# Nanobody changes against a DUF1273 family protein

The surface this nanobody covers lies near the C-terminus of its target, a DUF1273 family protein from Bacteroidales. It takes in one face of a helix, the loops on either side, and the strand that follows. All structures and binding effects here come from computer prediction, not experiment.

Target sequence: MEQRKFSRAATAAFTGHRFVDASLREHVKKRLTRAVLDAYGNGIRNFISGFAIGFDMMAAEVVVSLKQIYPDIILTAAVPFKGQAARFGFYDRKRYDRLLEVADEVIVLSERYYPRCFLDRDEFMVNNSSLLIGYYDGREKGGTFYTIRKAMAQNIPIVNVF

Starting nanobody: EVQLQASGGGLVQAGGSLRLSCAASGRTSDIYLLAWFRQAPGKEREFVTAILWNSDLTSYTDSVKGRFTISRDNAKNTVYLEMNSLKPEDTAVYYCATLSAEMNLISYEPEAFDYWGQGTQVTVSS

Structure prediction before any mutation:
């Protein structure tokens, strides 16, 4: 795959809760796969994930799977700070490391943690995308809510796979 | 089976204010997003503002930001559009429309919306 910068118009971002109910994971994954395929059919090629535990990593894995069919799909990691996965459990750290290895682009927004780093990462993702694919339960708190709110303020469409 | 009744249009001088109402009935539990669109003579229907049915999240087209405010009264299943500092270019027929919960989509394109109210005319004289 050639390294390419994609315009905002060809870029979608993922946003979602850190918990995906184990009993619903296959259902959510199927809906997420459909959403990525629909976005691809509409000209999206670059998919940005924040690589957080939960929905973000599931979405990244779906993108990796679809790249095997559609080689022009690009996975971009938007990492809020170097060392994001330092406190991940063993299995999540291994998933994270594998996904970083296969990501086409890795954007590390800060060398160090600071209190706003996750929200600034989320704003970066919204500011560089024209579509959000989300896993959002409707609660008006947390990072997913913040990201949805920022996207709506910019009239960015949102497909919710919850 | 959602029914929408838009009202509150009229004639107003530039700089004036109007409040539009969109009353929803029927299966209102199926509503996910309610939006206002407008259509000026000879133009396509365009997005104005939207609100999620069960939250305070809103969106506005750029030309109305700071002048228009969308709000919701849950007890009356009614959404309001407060229009302030009205300009002649705000003259249009205003429509409310809803997207169903089954679609689970936030969209700003008229083609995505399931149910439409009848329009209410807003005329802003210079």
């Amino acid at each position: 795959m050639e390294q390419r910068k994609f315009s905002r118009a060809a870029t979608a971002a993922f946003t979602g809760h850190r918990f995906v109910d184990a009993s619903l994971r296959e259902h959510v994954k199927k809906r997420l796969t459909r959403a990525v395929l629909d976005a691809y059919g509409n000209g999206i090629r670059n998919f940005i994930s924040g690589f957080a535990i939960g929905f973000d990593m599931m979405a990244a894995e779906v993108v990796v799977s679809l790249k095997q069919i559609y080689p022009d799909i690009i996975l971009t990691a938007a990492v809020p700070f170097k060392g994001q996965a330092a406190r991940f459990g063993f299995y999540d750290r291994k998933r994270y490391d594998r996904l970083l290895e296969v990501a086409d682009e890795v954007i590390v927004l800060s060398e160090r943690y600071y209190p706003r780093c996750f929200l600034d990462r989320d704003e970066f993702m919204v500011n560089n995308s024209s579509l959000l694919i989300g896993y959002y339960d409707g609660r008006e708190k947390g990072g997913t809510f913040y990201t949805i709110r920022k996207a709506m303020a910019q009239n960015i469409p949102i497909v919710n796979v919850f | 089976e959602v029914q929408l009744q838009a009202s509150g249009g009229g004639l107003v001088q530039a700089g004036g204010s109007l409040r539009l109402s969109c009353a929803a009935s029927g299966r209102t539990s199926d509503i996910y997003l309610l939006a206002w669109f407008r259509q000026a003579p000879g133009k396509e229907r365009e997005f104005v503002t939207a609100i999620l049915w069960n939250s305070d999240l809103t969106s506005y087209t750029d030309s109305v930001k700071g002048r228009f405010t969308i709000s919701r009264d849950n007890a009356k299943n009614t959404v309001y559009l407060e229009m302030n500092s009205l300009k002649p270019e705000d003259t249009a027929v205003y429509y409310c429309a809803t997207l169903s919960a089954e679609m689970n989509l936030i969209s700003y394109e008229p083609e995505a919306f399931d149910y439409w109210g009848q329009g209410t005319q807003v005329t802003v004289s210079s």

Residues are numbered sequentially along each chain, not by an antibody scheme. Each mutant is made from, and compared with, the reference: the best design so far.

## Y108Q

What verdict does Y108Q earn? Unfavourable: predicted binding falls sharply. In the binder's CDR3, Y108 lies against the target loop of N155, I156 and P157 and hydrogen-bonds to the I156 backbone. Glutamine can form hydrogen bonds but has no ring to lay against proline. That may be the cost, although the mutant cannot be placed reliably enough to read its contacts.

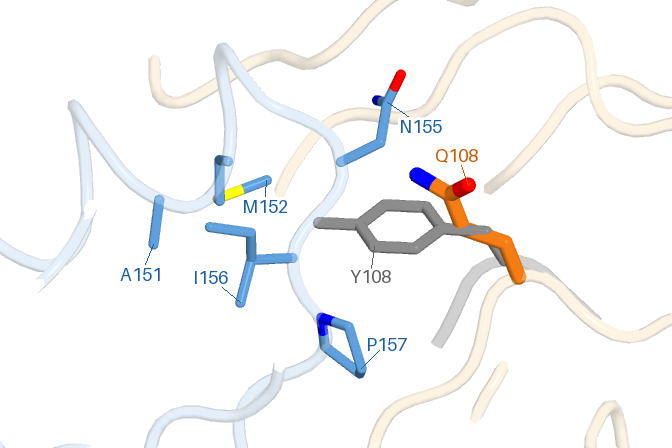
Y108Q overlaid on the reference pose, with the old side chain gray, the new one orange, and target residues including N155, I156 and P157 blue. In every panel, a dashed line is a polar contact in that particular model; a bond that most other predictions lack is treated as absent in the text.

## Y108D

Is Y108D worth synthesizing for tighter binding? No, it is predicted to bind far worse, and no dependable complex emerges. Aspartate is probably too short to replace tyrosine's contacts, and its charge would be costly to shield from water against an uncharged loop.

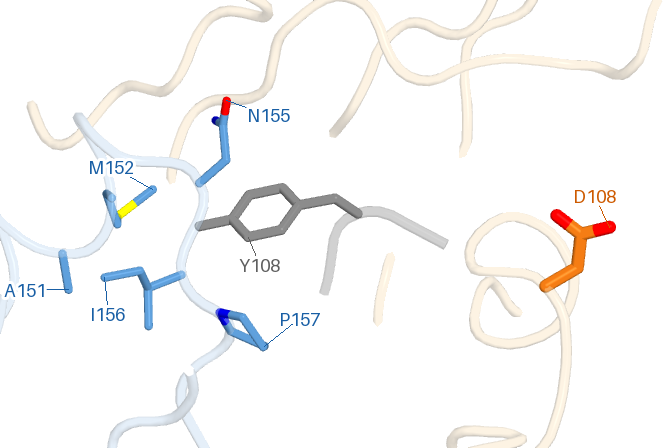
Y108D overlaid on the reference pose beside target N155, I156 and P157.

## L52Y

Does L52Y bring stronger binding than the reference? No, modelled binding weakens greatly. L52 in CDR2 makes a hydrophobic contact with M152 on the target helix. The mutant's position on the target is uncertain, but a larger, rigid ring with a polar tip plausibly fails to fit the leucine's space.

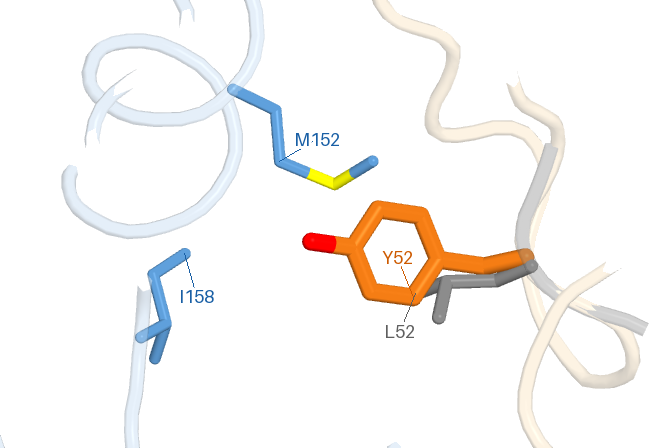
L52Y overlaid on the reference pose near target M152 and I158.

## Y108K

Compared with the reference, has Y108K improved binding? No, predicted binding declines steeply, leaving no trustworthy arrangement to inspect. Lysine is long, but a flexible, charged chain seems a poor substitute for a flat ring against target N155, I156 and P157.

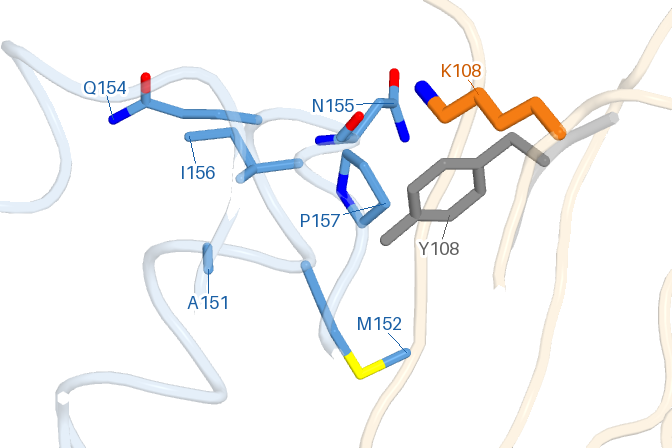
Y108K overlaid on the reference pose beside target Q154, N155, I156 and P157.

## M103R

Is the effect of M103R on affinity positive, negative or null? Positive, by prediction. Neither methionine nor arginine at this CDR3 position keeps a steady contact with the target, and neighbouring binder N104 loses a hydrogen bond to the backbone of target N160. The contacts therefore do not explain the gain. M103R is carried forward as the new reference.

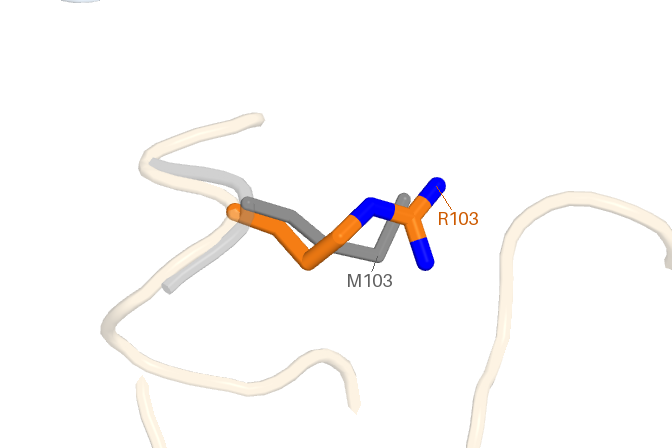
M103R, with no target residue near enough to be drawn.

## S59W

How should S59W be judged? Unfavourably: computed binding drops a long way. The small S59 in CDR2 sits against target M152 and hydrogen-bonds to both its backbone and target N155. No reliable complex is found with tryptophan, which probably crowds this spot while removing the hydroxyl those bonds need.

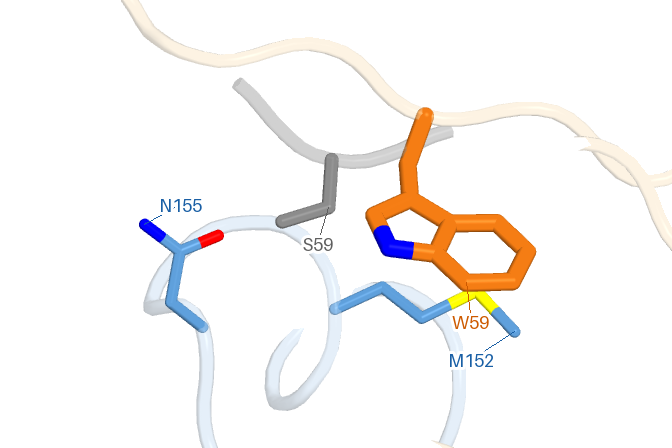
S59W beside target M152 and N155.

## N104G

Would N104G be worth making for a tighter binder? Probably not; predicted binding looks about the same. N104 in CDR3 rests on N160 of the target strand, and their backbones share a hydrogen bond. Glycine gives up the packing but keeps that bond, while binder L57 gains contact with target I148. The backbone seems to matter more here than the side chain. The reference keeps N104.

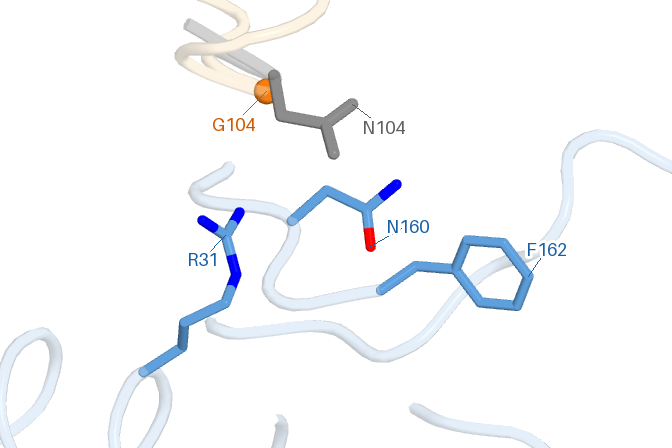
N104G with target R31, N160 and F162.

## Y108D with M103R

Does Y108D strengthen binding now that R103 is present? No, it is predicted to weaken binding severely. The reference still uses Y108 to cover the target loop, and the mutant again has no credible placement. R103 evidently does not compensate.

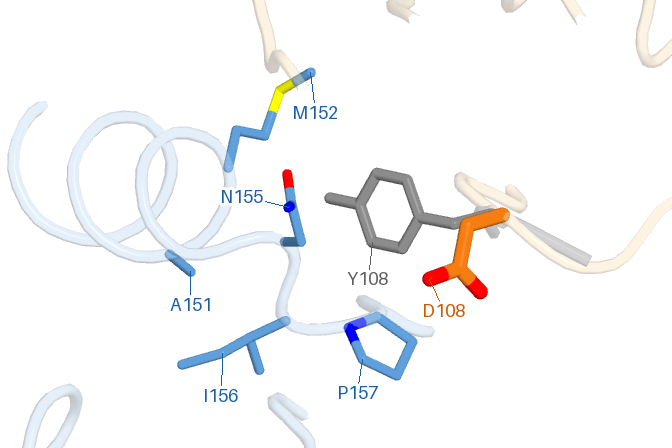
Y108D overlaid on the reference pose near target N155, I156 and P157.

## I106V

Does the I106V version improve on the reference? Yes, modelled binding improves. Like isoleucine, valine at this CDR3 position touches target M152 and I158 and forms a backbone-to-backbone hydrogen bond with I158. Elsewhere, binder L57 gains contact with target I148, and N104 recovers its bond to the backbone of target N160. Valine is one carbon smaller but still beta-branched, a shape suited to strand pairing, so it may let the surfaces settle together. The reference now carries M103R and I106V.

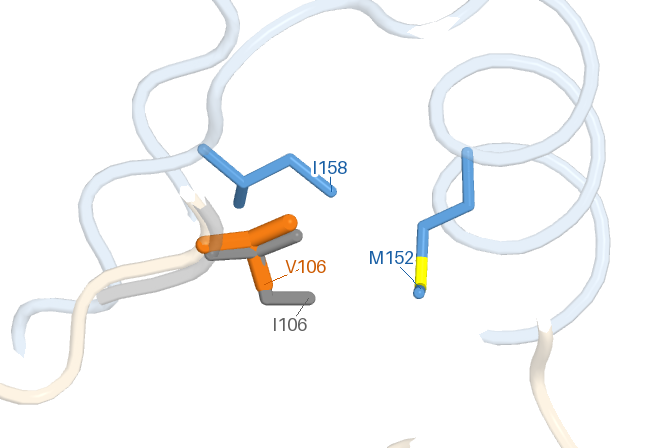
I106V against target M152 and I158.

## T58I

Does T58I raise affinity, lower it or leave it alone? The predicted effect is about null. Threonine and isoleucine at this CDR2 position both only graze target M152 and A153, so extra hydrophobicity probably has little to act on. The change is not kept.

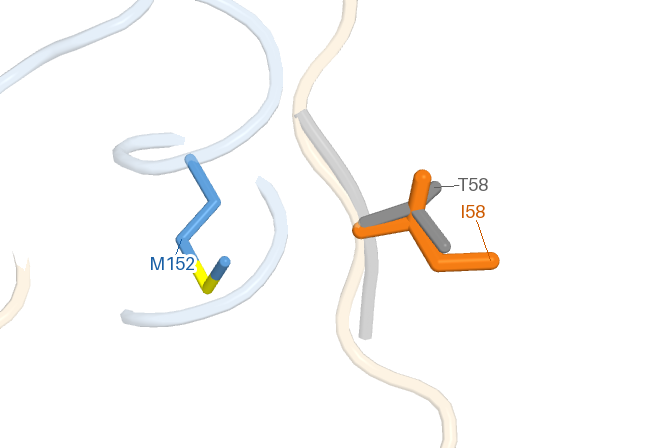
T58I near target M152.

## Y108K with M103R and I106V

What is the verdict on Y108K in this background? Strongly unfavourable for predicted binding. Tyrosine still lies on the target loop and bonds to the I156 backbone, whereas the lysine mutant cannot be positioned with confidence. Neutral, acidic and basic replacements have all fared badly, which points to loss of the tyrosine more than to any one charge.

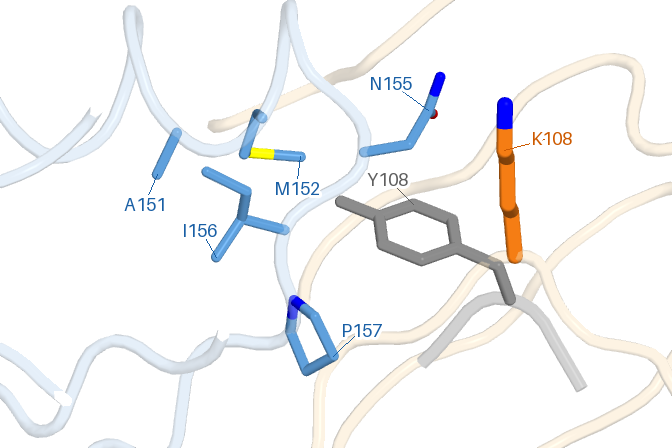
Y108K beside target N155, I156 and P157.

## S55F

Is S55F worth synthesizing if tighter binding is the goal? No, it is expected to bind worse. S55 in CDR2 lies against E140 in a target loop, while phenylalanine contacts target G138 instead. Binder D56 is no longer close to the like charge of E140, but L57 loses contact with target I148. The bulky ring may displace CDR2, costing more than the eased repulsion returns.

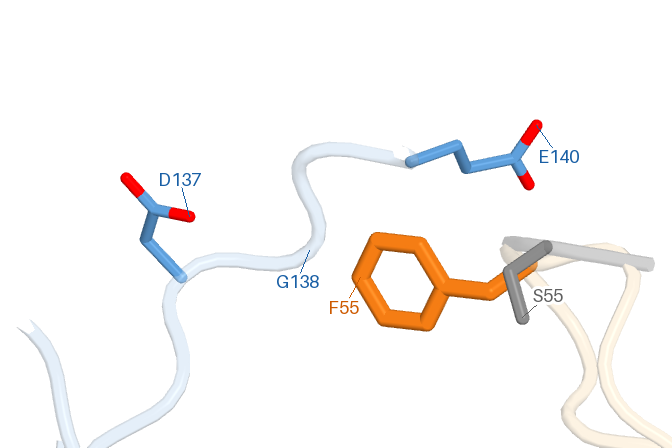
S55F with target D137, G138 and E140.

## V106L

Does V106L give stronger binding than the reference? No, computed binding is far weaker. Leucine keeps the contacts with target M152 and I158, including the backbone bond, so the losses lie elsewhere. Binder Y32 loses its hydrogen bond to target N160, Y108 its bond to the target I156 backbone, and L57 its contact with target I148. Leucine branches farther from the backbone than valine or isoleucine, which may push the surrounding interface out of alignment.

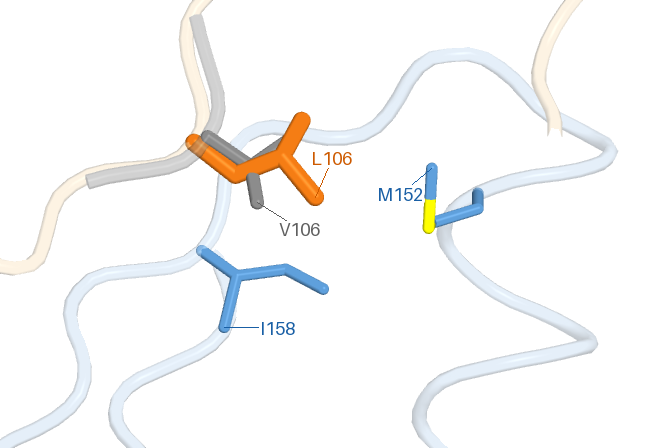
V106L against target M152 and I158.

## L33F

Has binding improved with L33F? No, it is predicted to be on a par with the reference. Either side chain at this CDR1 position only brushes target M152. Binder S59 and V106 stop packing against M152, and K65 loses its hydrogen bond to the backbone of target A153. The contacts do not show what offsets these losses. L33 stays.

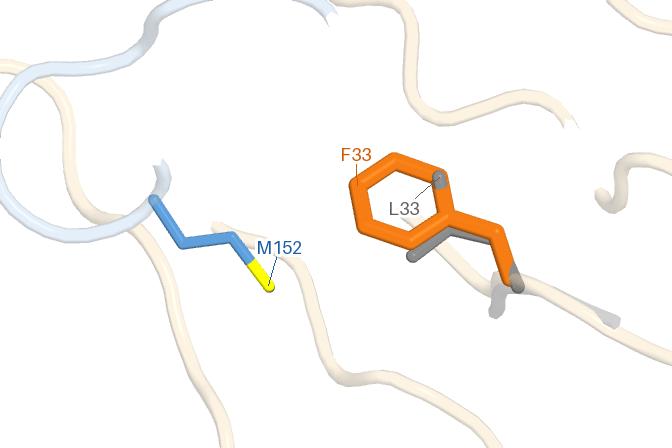
L33F near target M152.

## L33I

Is the effect of L33I on affinity positive, negative or null? Negative, in the model. Leucine's faint touch on target M152 gives way to no steady contact, and the binder loses both Y32's bond to target N160 and L57's contact with target I148. Unlike leucine and phenylalanine, isoleucine branches next to the backbone, which may disturb neighbouring Y32.

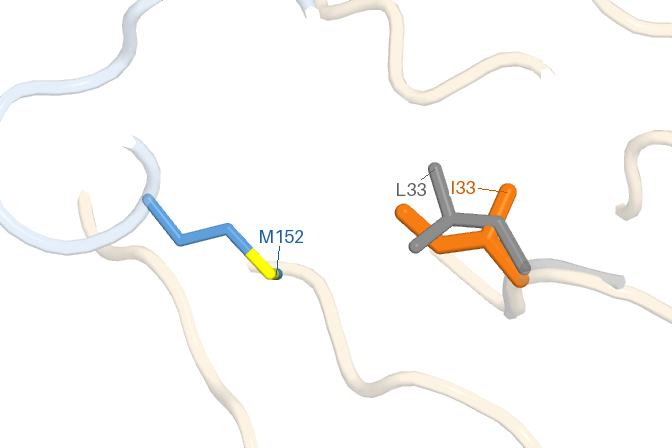
L33I near target M152.

## D56T

What verdict does D56T deserve? Favourable: predicted binding goes up. D56 in CDR2 hydrogen-bonds through its backbone to target E140, but also holds a negative charge near that glutamate. Threonine keeps the backbone bond, adds a side-chain bond and rests against E140, while binder S55 switches from packing against E140 to hydrogen-bonding with it. Replacing a repelling charge with a neutral hydrogen-bond donor likely explains the gain. D56T is kept.

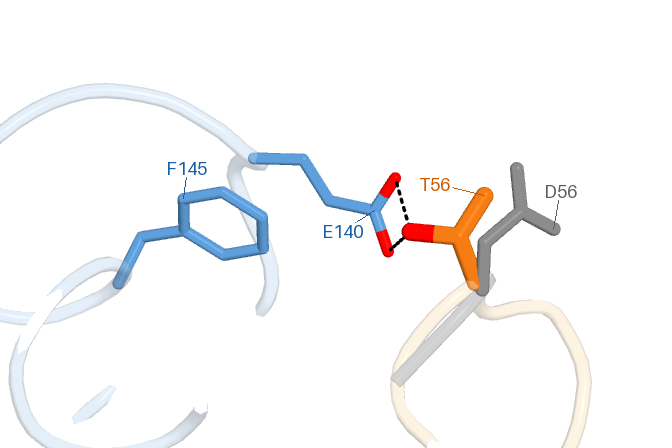
D56T with target E140 and F145.

## The design with M103R, I106V and D56T

The best design combines these three changes. Its interface is modelled with confidence, and it is predicted to bind far better than the starting nanobody.

Final sequence: EVQLQASGGGLVQAGGSLRLSCAASGRTSDIYLLAWFRQAPGKEREFVTAILWNSTLTSYTDSVKGRFTISRDNAKNTVYLEMNSLKPEDTAVYYCATLSAERNLVSYEPEAFDYWGQGTQVTVSS

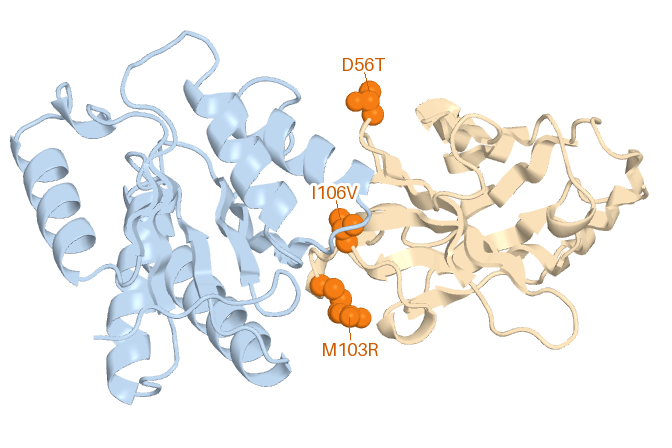
The final complex, with the target pale blue, the binder pale orange and the side chains that differ from the start as orange spheres.

## What this target wants from a binder

In CDR3, the predictions favour tyrosine at 108 against the target's N155–P157 loop, and a small, beta-branched hydrophobic residue at 106 against target M152 and I158, with valine ahead of isoleucine. The backbones of binder positions 104 and 106 pair with the target strand. Arginine is preferred to methionine at 103, for no evident contact reason.

In CDR2, they favour leucine at 52 and a small, polar serine at 59 around target M152, with serine at 55 and threonine at 56 as neutral partners for target E140. Binder L57 covers the target helix, and Y32, Y60 and K65 add hydrogen bonds, though none of these four is varied here.

The predictions argue against replacing Y108 with a non-aromatic polar or charged residue, placing bulky aromatics at 52, 55 or 59, or leaving a negative charge beside target E140. Shape counts even between isomers: leucine at 106 and isoleucine at 33 are both disfavoured.